# Ranking nanobody variants against a nucleotidyltransferase domain-containing protein

The nanobody covers a surface formed by the target's C-terminal strand, a neighboring strand and the helices beside them. The target, a nucleotidyltransferase domain-containing protein, offers both nonpolar side chains and exposed backbone groups here.

Target sequence: MTLDEAKIKEISDIIVKKTRPKKIYLFGSHAKGTAKPESDLDLLIIADMPGPKNKRSLAVRRLFPNRDFSLDVFVYHEDEYNEEVGIANTLATTVAREGKLIYAG

Starting nanobody (VHH): QVQLVESGGGLVQAGGSLRLSCAASGFTVSFYIMGWYRQAPGKQRELVAAILMLGTTQYADFVKGRFTISRGNAKNTVYLQMNSLSVEDTAVYYCATLPANASSLAEGAYWGQGTQVTVSS

Here is the predicted structure of the unmutated complex.
């Protein structure tokens, strides 16, 4: 098993403590149960973190400086997520349809 | 056929404890978000506790550490351990499912019949 559910929960808990998000969605292969050892851990985080999306994502990745897994995180403000969810073929629309809610604040 | 059956309610003195069970059939509880909700007379149903995907738990503010939601996957059952009960906890308690992609925990999508909890002073 690449990342088991206990490890994913541990990762989520660290993010929760440091960023106090409103929600975390798991998506991609781990949410579908098709993950392989090389698969990204895909998380969409709804949180009030400052700065542009790429800086928010970097801040979250930096919580895991010695990680042995690939981490792909996307951090939205709630209004950014709600706006994008209404637009077809976006990440937010895909996560709203296929994601698994693993944290709600 | 999907079914949720709550049990474990009853009459208990203030300060006491009860353990509620929600036995599920027709689906696997770990594939869904599972929640306990309650409704006191004249009030709306409200979230008590939820167990999310991967086992993360969420509690309403009024719980204040007194209740614990858990999941017994081998028995396909969700539990609510309630300690330090007070008269304000008197309500019908419902087990409910939510889809894994839920955007809100405020309301369940599929409900059990409920079990009465009555706390006497």
């Amino acid at each position: 098993m690449t990342l088991d559910e206990a490890k994913i929960k541990e990762i989520s808990d660290i993010i929760v403590k440091k960023t106090r998000p409103k929600k975390i969605y798991l998506f991609g292969s781990h949410a579908k149960g098709t993950a392989k050892p090389e698969s990204d851990l895909d998380l969409l985080i709804i949180a009030d973190m400052p700065g542009p999306k790429n800086k928010r994502s970097l801040a979250v990745r930096r919580l895991f400086p010695n990680r042995d897994f690939s981490l792909d995180v996307f951090v939205y403000h709630e209004d950014e997520y709600n706006e994008e969810v209404g637009i077809a073929n976006t990440l937010a629309t895909t996560v709203a349809r296929e994601g698994k809610l693993i944290y709600a604040g | 056929q999907v079914q949720l059956v709550e049990s474990g309610g009853g009459l208990v003195q203030a300060g006491g404890s009860l353990r509620l069970s929600c036995a599920a059939s027709g689906f696997t509880v770990s594939f869904y978000i599972m929640g306990w909700y309650r409704q006191a007379p004249g009030k709306q149903r409200e979230l008590v506790a939820a167990i999310l995907m991967l086992g993360t738990t969420q509690y309403a503010d009024f719980v204040k550490g007194r209740f614990t939601i858990s999941r017994g996957n081998a028995k396909n059952t969700v539990y609510l351990q309630m300690n330090s009960l007070s008269v304000e906890d008197t309500a019908v308690y419902y087990c409910a499912t939510l889809p894994a992609n839920a955007s809100s925990l405020a309301e369940g999508a599929y409900w059990g019949q409920g079990t009465q909890v009555t706390v006497s002073s």

Nothing here is measured: all structures and outcomes are computed predictions. Residues are numbered sequentially along each chain, without an antibody scheme. Each variant is built on and compared with the current lead, initially the starting nanobody.

## 1. N101Q

Applied to the current lead, N101Q is predicted to strongly disfavor binding. In CDR3, N101 hydrogen-bonds to the backbone of target A96 and R97, at the end of a helix. Glutamine keeps the amide but adds a methylene, probably overshooting those partners, and the variant cannot be placed reliably on the target.

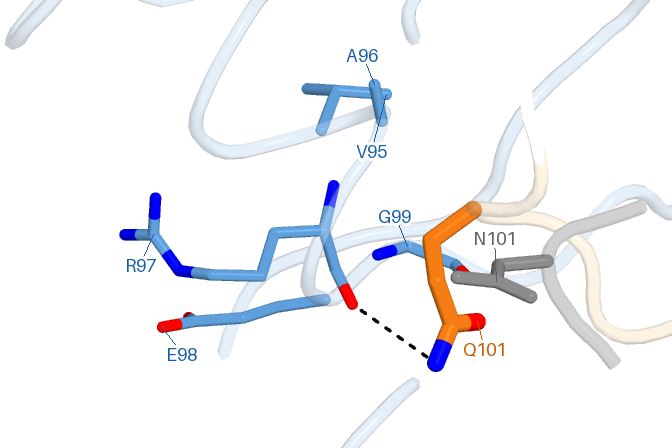
N101Q beside target residues V95 to G99, with the old side chain gray, the new one orange and the target blue. Throughout, dashed lines are the polar contacts of just the one model drawn; the description keeps to bonds found in a majority of the models.

## 2. N101L

The N101L variant shows greatly reduced predicted binding. Leucine is close to asparagine in size, but its side chain cannot hydrogen-bond to target A96 and R97. No dependable complex emerges, suggesting that this position needs polarity as well as the proper length.

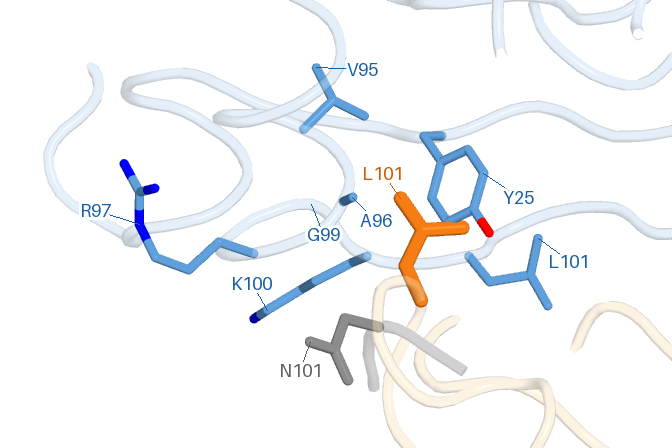
N101L laid onto the lead's pose, near target Y25, A96, R97 and L101.

## 3. T56F

Following T56F, the nanobody is expected to bind more tightly. In CDR2, T56 hydrogen-bonds to the backbone of target I102. Phenylalanine gives up that bond but lies against K9, S12 and D13 on the target's helix and I102 and Y103 on its strand. Covering both elements likely outweighs the lost bond, and T56F is carried forward.

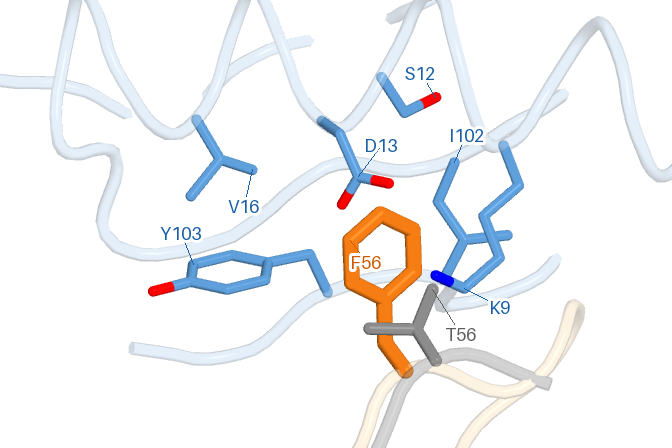
T56F among target K9, S12, D13, V16, I102 and Y103.

## 4. F56I

The model estimates that F56I diminishes binding. Isoleucine keeps target K9 and I102 but no longer reaches S12, D13 or Y103. Binder Q58 gains a hydrogen bond to the backbone of target A104, and binder L105 gains contact with the same residue, but these apparently cannot replace the ring's coverage.

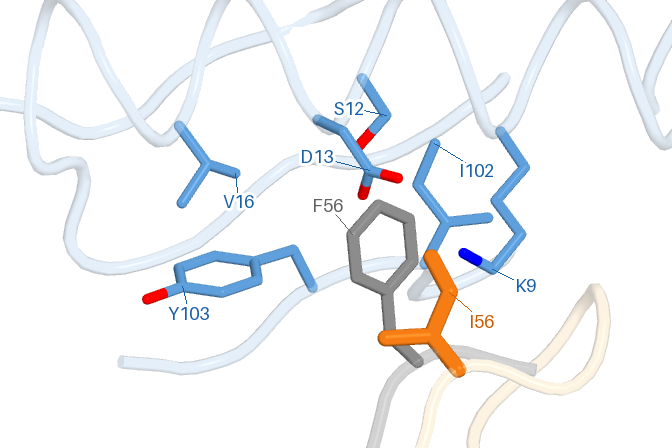
F56I with target K9, S12, D13, I102 and Y103.

## 5. F56L

The predicted grip of the F56L variant loosens sharply. Where F56 bridges the target's helix and strand, leucine yields no trustworthy arrangement to inspect. Together with the isoleucine result, this suggests that hydrophobicity alone is not enough here.

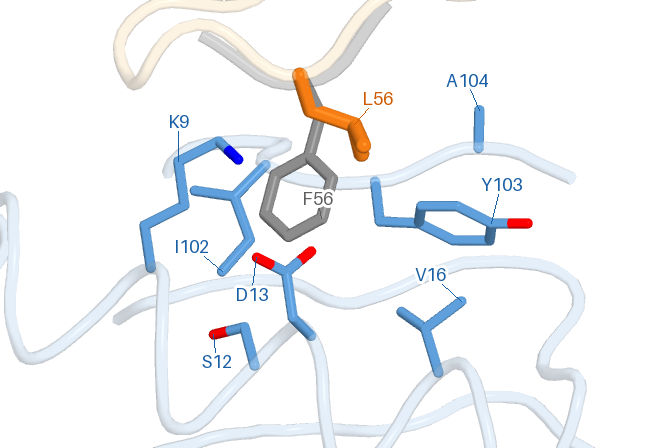
F56L superimposed on the lead's pose, near target K9, S12, D13 and Y103.

## 6. Q58W

Applied to the current lead, Q58W favors binding in the model. In CDR2, Q58 rests against target A104. Tryptophan keeps that contact and adds a hydrogen bond to the backbone of G105, the target's last residue. A broad ring bearing a donor plausibly suits this strand end.

Nearby contacts shift too: binder L54 gains target K9 and binder F56 gains target V16, while binder M53 loses its backbone hydrogen bond to target L101 and its packing there and on I102. Q58W joins T56F in the lead.

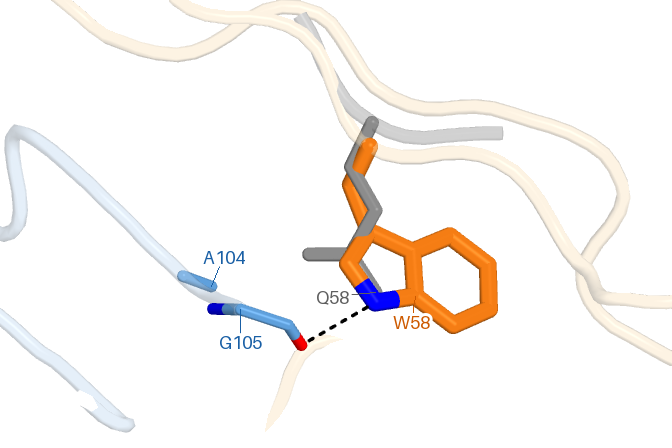
Q58W next to target A104 and G105.

## 7. L54F

The L54F variant shows reduced computed binding. L54, in CDR2, nestles among target E5, I8, K9 and I102. Phenylalanine keeps these and adds target L26, while binder M53 regains target I102. The contacts do not explain the decline, though the ring may fit less comfortably.

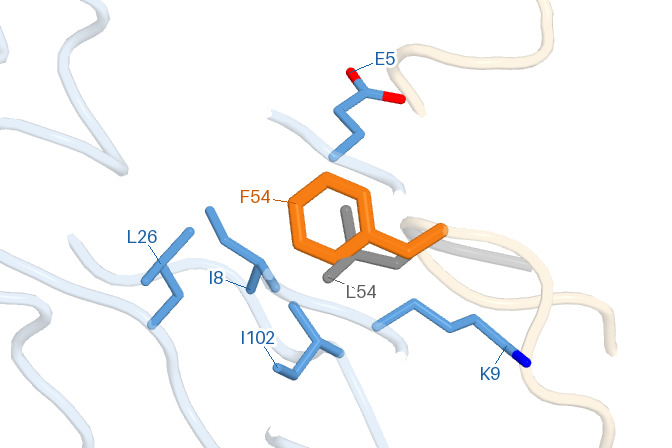
L54F among target E5, I8, K9, L26 and I102.

## 8. L105I

Following L105I, the nanobody is predicted to bind less tightly. L105, in CDR3, leans on target A104, whereas isoleucine only grazes target L101 and A104. The hydrogen bond from the backbone of binder A102 to target Y25 also disappears, so the altered branching may shift the loop.

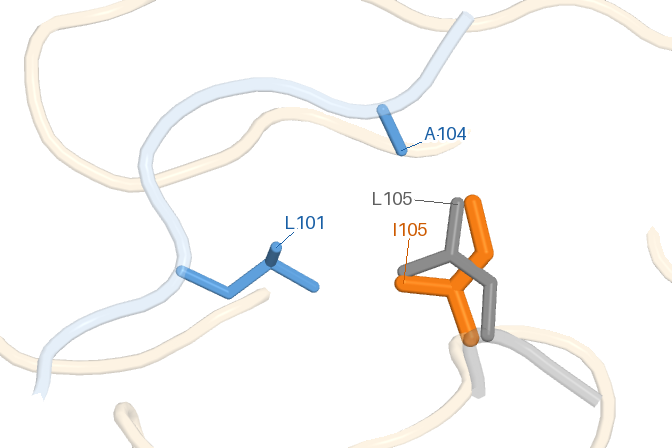
L105I beside target L101 and A104.

## 9. L105Y

The model estimates that L105Y greatly diminishes binding. Tyrosine extends leucine's contact with target A104 to target L101, yet the bond between binder A102 and target Y25 is lost again. Preserving the shape of CDR3 may matter more than adding contact here.

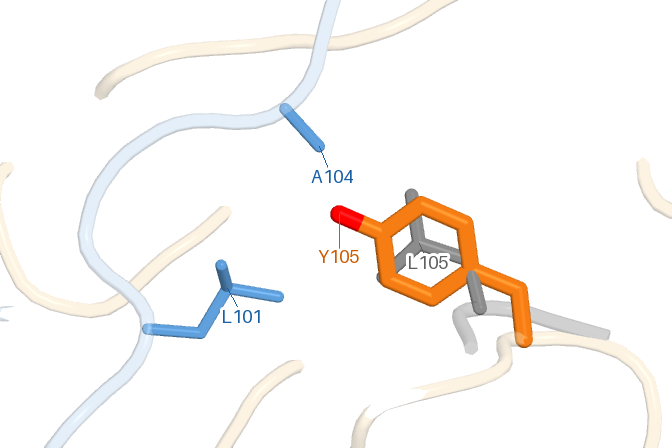
L105Y beside target L101 and A104.

## 10. L54W

The modelled grip of the L54W variant loosens markedly. Tryptophan keeps target E5 and I102 and reaches L26, but loses leucine's contacts with I8 and K9. The larger ring fares worse than phenylalanine, which suggests limited room between helix and strand.

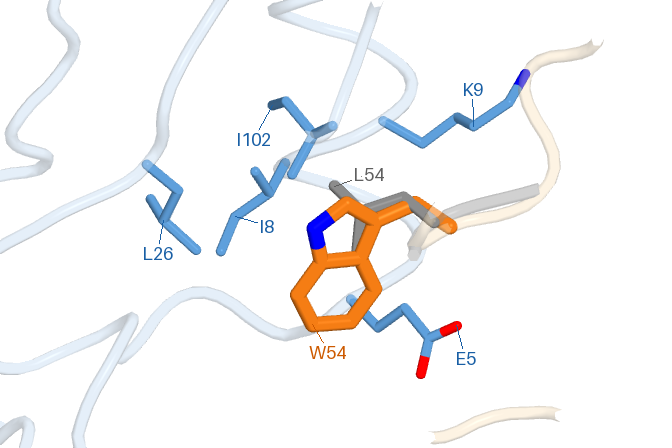
L54W among target E5, I8, K9, L26 and I102.

## 11. I33V

Applied to the current lead, I33V is computed to disfavor binding heavily. I33, in CDR1, presses against target L101, which valine scarcely reaches. The substitution removes just one carbon, but that length appears necessary for this hydrophobic contact.

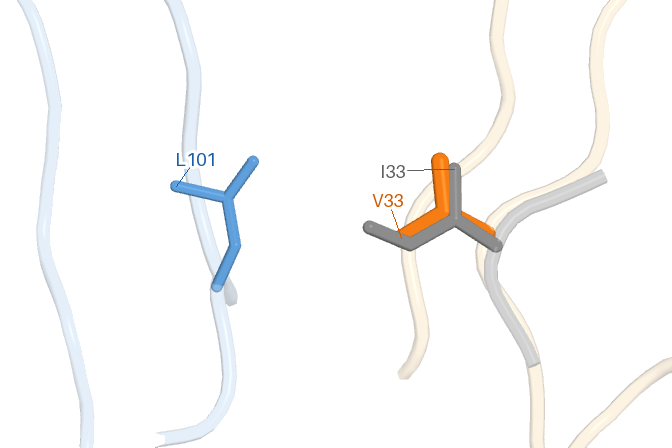
I33V opposite target L101.

## 12. N101R

The N101R variant shows much weaker predicted binding. Arginine retains a hydrogen bond to the backbone of target R97 but loses the one to A96, and binder A102 loses its bond to target Y25. As with glutamine, a longer polar side chain seems a poor match for the spacing that asparagine fits.

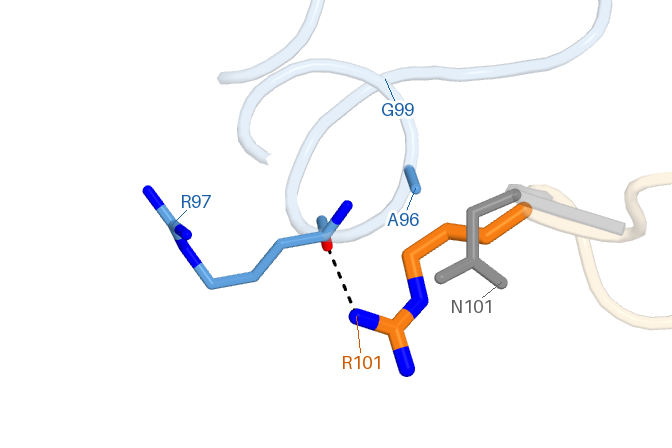
N101R near target A96, R97 and G99.

## 13. A100V

Following A100V, the nanobody is expected to bind far less tightly. A100, in CDR3, touches target K100 and forms a backbone-to-backbone hydrogen bond with target L101. Valine preserves both, so the contacts leave the drop unexplained. Crowding beside the paired backbones is one possibility.

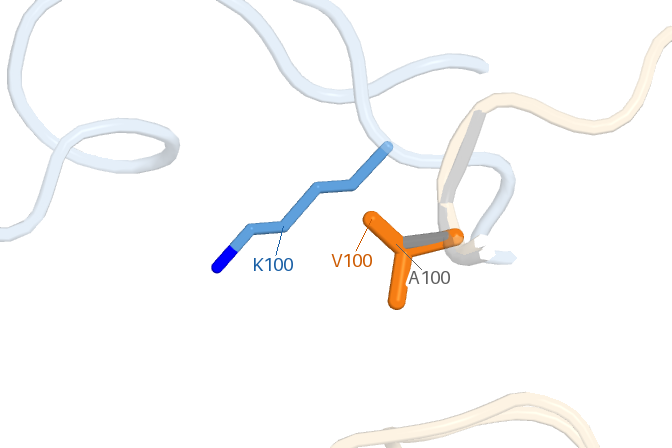
A100V against target K100.

## 14. F56T

The model estimates that F56T severely diminishes binding. Restoring the starting threonine removes the ring that now covers target K9, S12, D13, V16 and Y103, and no reliable binding mode remains. Binder W58 is still present, so it apparently cannot stand in for F56.

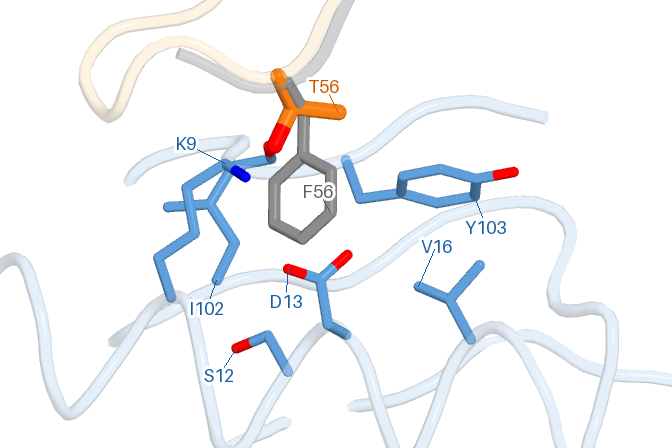
F56T overlaid on the lead's pose, near target K9, S12, D13, V16 and Y103.

## 15. M53I

The predicted grip of the M53I variant tightens. In the current lead, M53 of CDR2 contacts only target K100, while isoleucine reaches both K100 and I102. A compact, less flexible side chain may settle more readily against this strand. M53I is carried forward with T56F and Q58W.

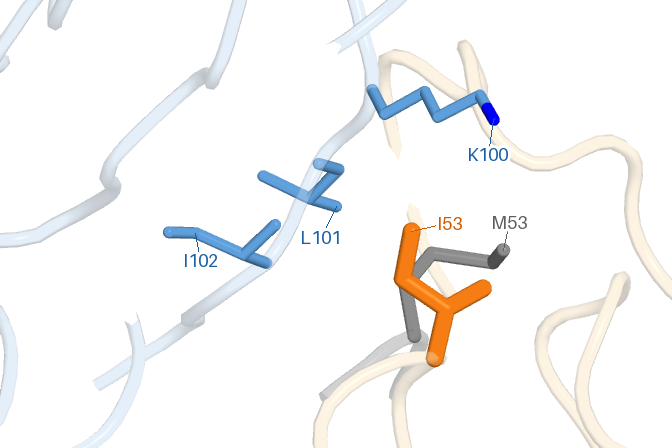
M53I alongside target K100, L101 and I102.

## 16. L54D

Applied to the current lead, L54D is predicted to strongly disfavor binding. Leucine's contacts with target E5, I8, K9 and I102 give way to an uncertain placement of the nanobody. Aspartate would put a negative charge beside nonpolar side chains and the acidic E5, probably at a high cost.

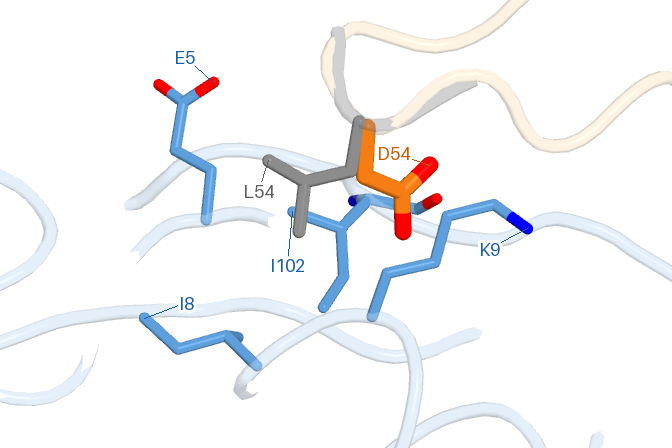
L54D laid onto the lead's pose, among target E5, I8, K9 and I102.

## 17. F56Y

The F56Y variant shows reduced binding in the model. Tyrosine still covers target K9, S12, D13 and Y103, and adds hydrogen bonds to the backbone of K9 and D13 and to the D13 side chain, but it loses V16. The new bonds may not repay that loss and the cost of stripping water from the hydroxyl.

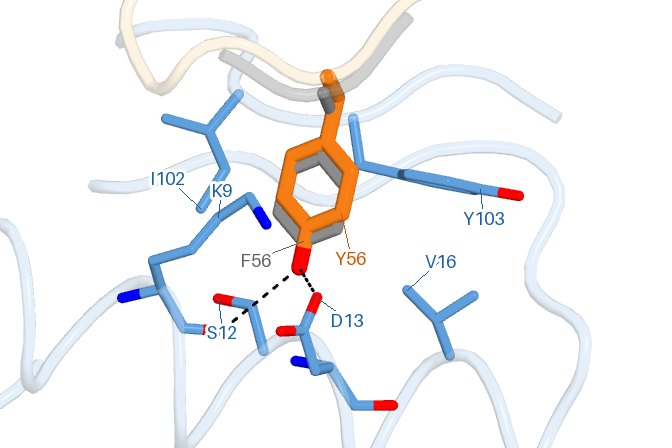
F56Y among target K9, S12, D13, V16 and Y103.

## 18. G55W

Following G55W, the nanobody is expected to bind much less tightly. G55, in CDR2, only brushes target K9, and even tryptophan merely skims E5 and K9. Binder F56 gains target I102, while binder L54 loses target K9. Glycine may permit a turn that a bulky residue distorts.

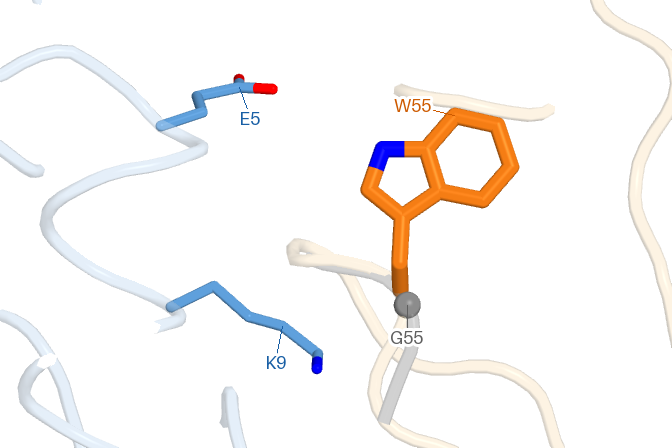
G55W near target E5 and K9.

## The final design

The highest-ranked design is variant 15, which combines M53I, T56F and Q58W, all in CDR2. Its predicted binding is far better than that of the start, and its interface is modelled with confidence.

Final sequence: QVQLVESGGGLVQAGGSLRLSCAASGFTVSFYIMGWYRQAPGKQRELVAAILILGFTWYADFVKGRFTISRGNAKNTVYLQMNSLSVEDTAVYYCATLPANASSLAEGAYWGQGTQVTVSS

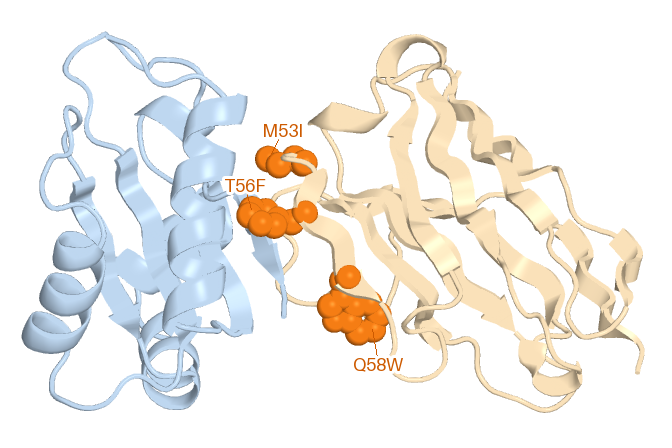
The final complex, with the target pale blue, the nanobody pale orange and its substituted side chains I53, F56 and W58 as orange spheres.

## What this target wants from a binder

In CDR2, the predictions favor nonpolar side chains matched to their sites: phenylalanine at 56 to bridge the target's helix and strand, tryptophan at 58 for its C-terminus, isoleucine at 53 along the strand and leucine at 54 against the helix. In CDR1, they favor isoleucine at 33, long enough to reach target L101.

In CDR3, they favor preserving the hydrogen bonds. A small A100 pairs with the target's strand, N101 meets the backbone of target A96 and R97, and the backbones of binder A102 and S103 engage target Y25 and K23.

The predictions argue against aromatic rings or aspartate at binder position 54, smaller side chains or an added hydroxyl at 56, extra bulk at 55 or 100, and the tested replacements of N101 and L105. Added contacts alone do not reliably improve predicted binding, so judge each side chain by its fit and by the neighboring bonds it preserves.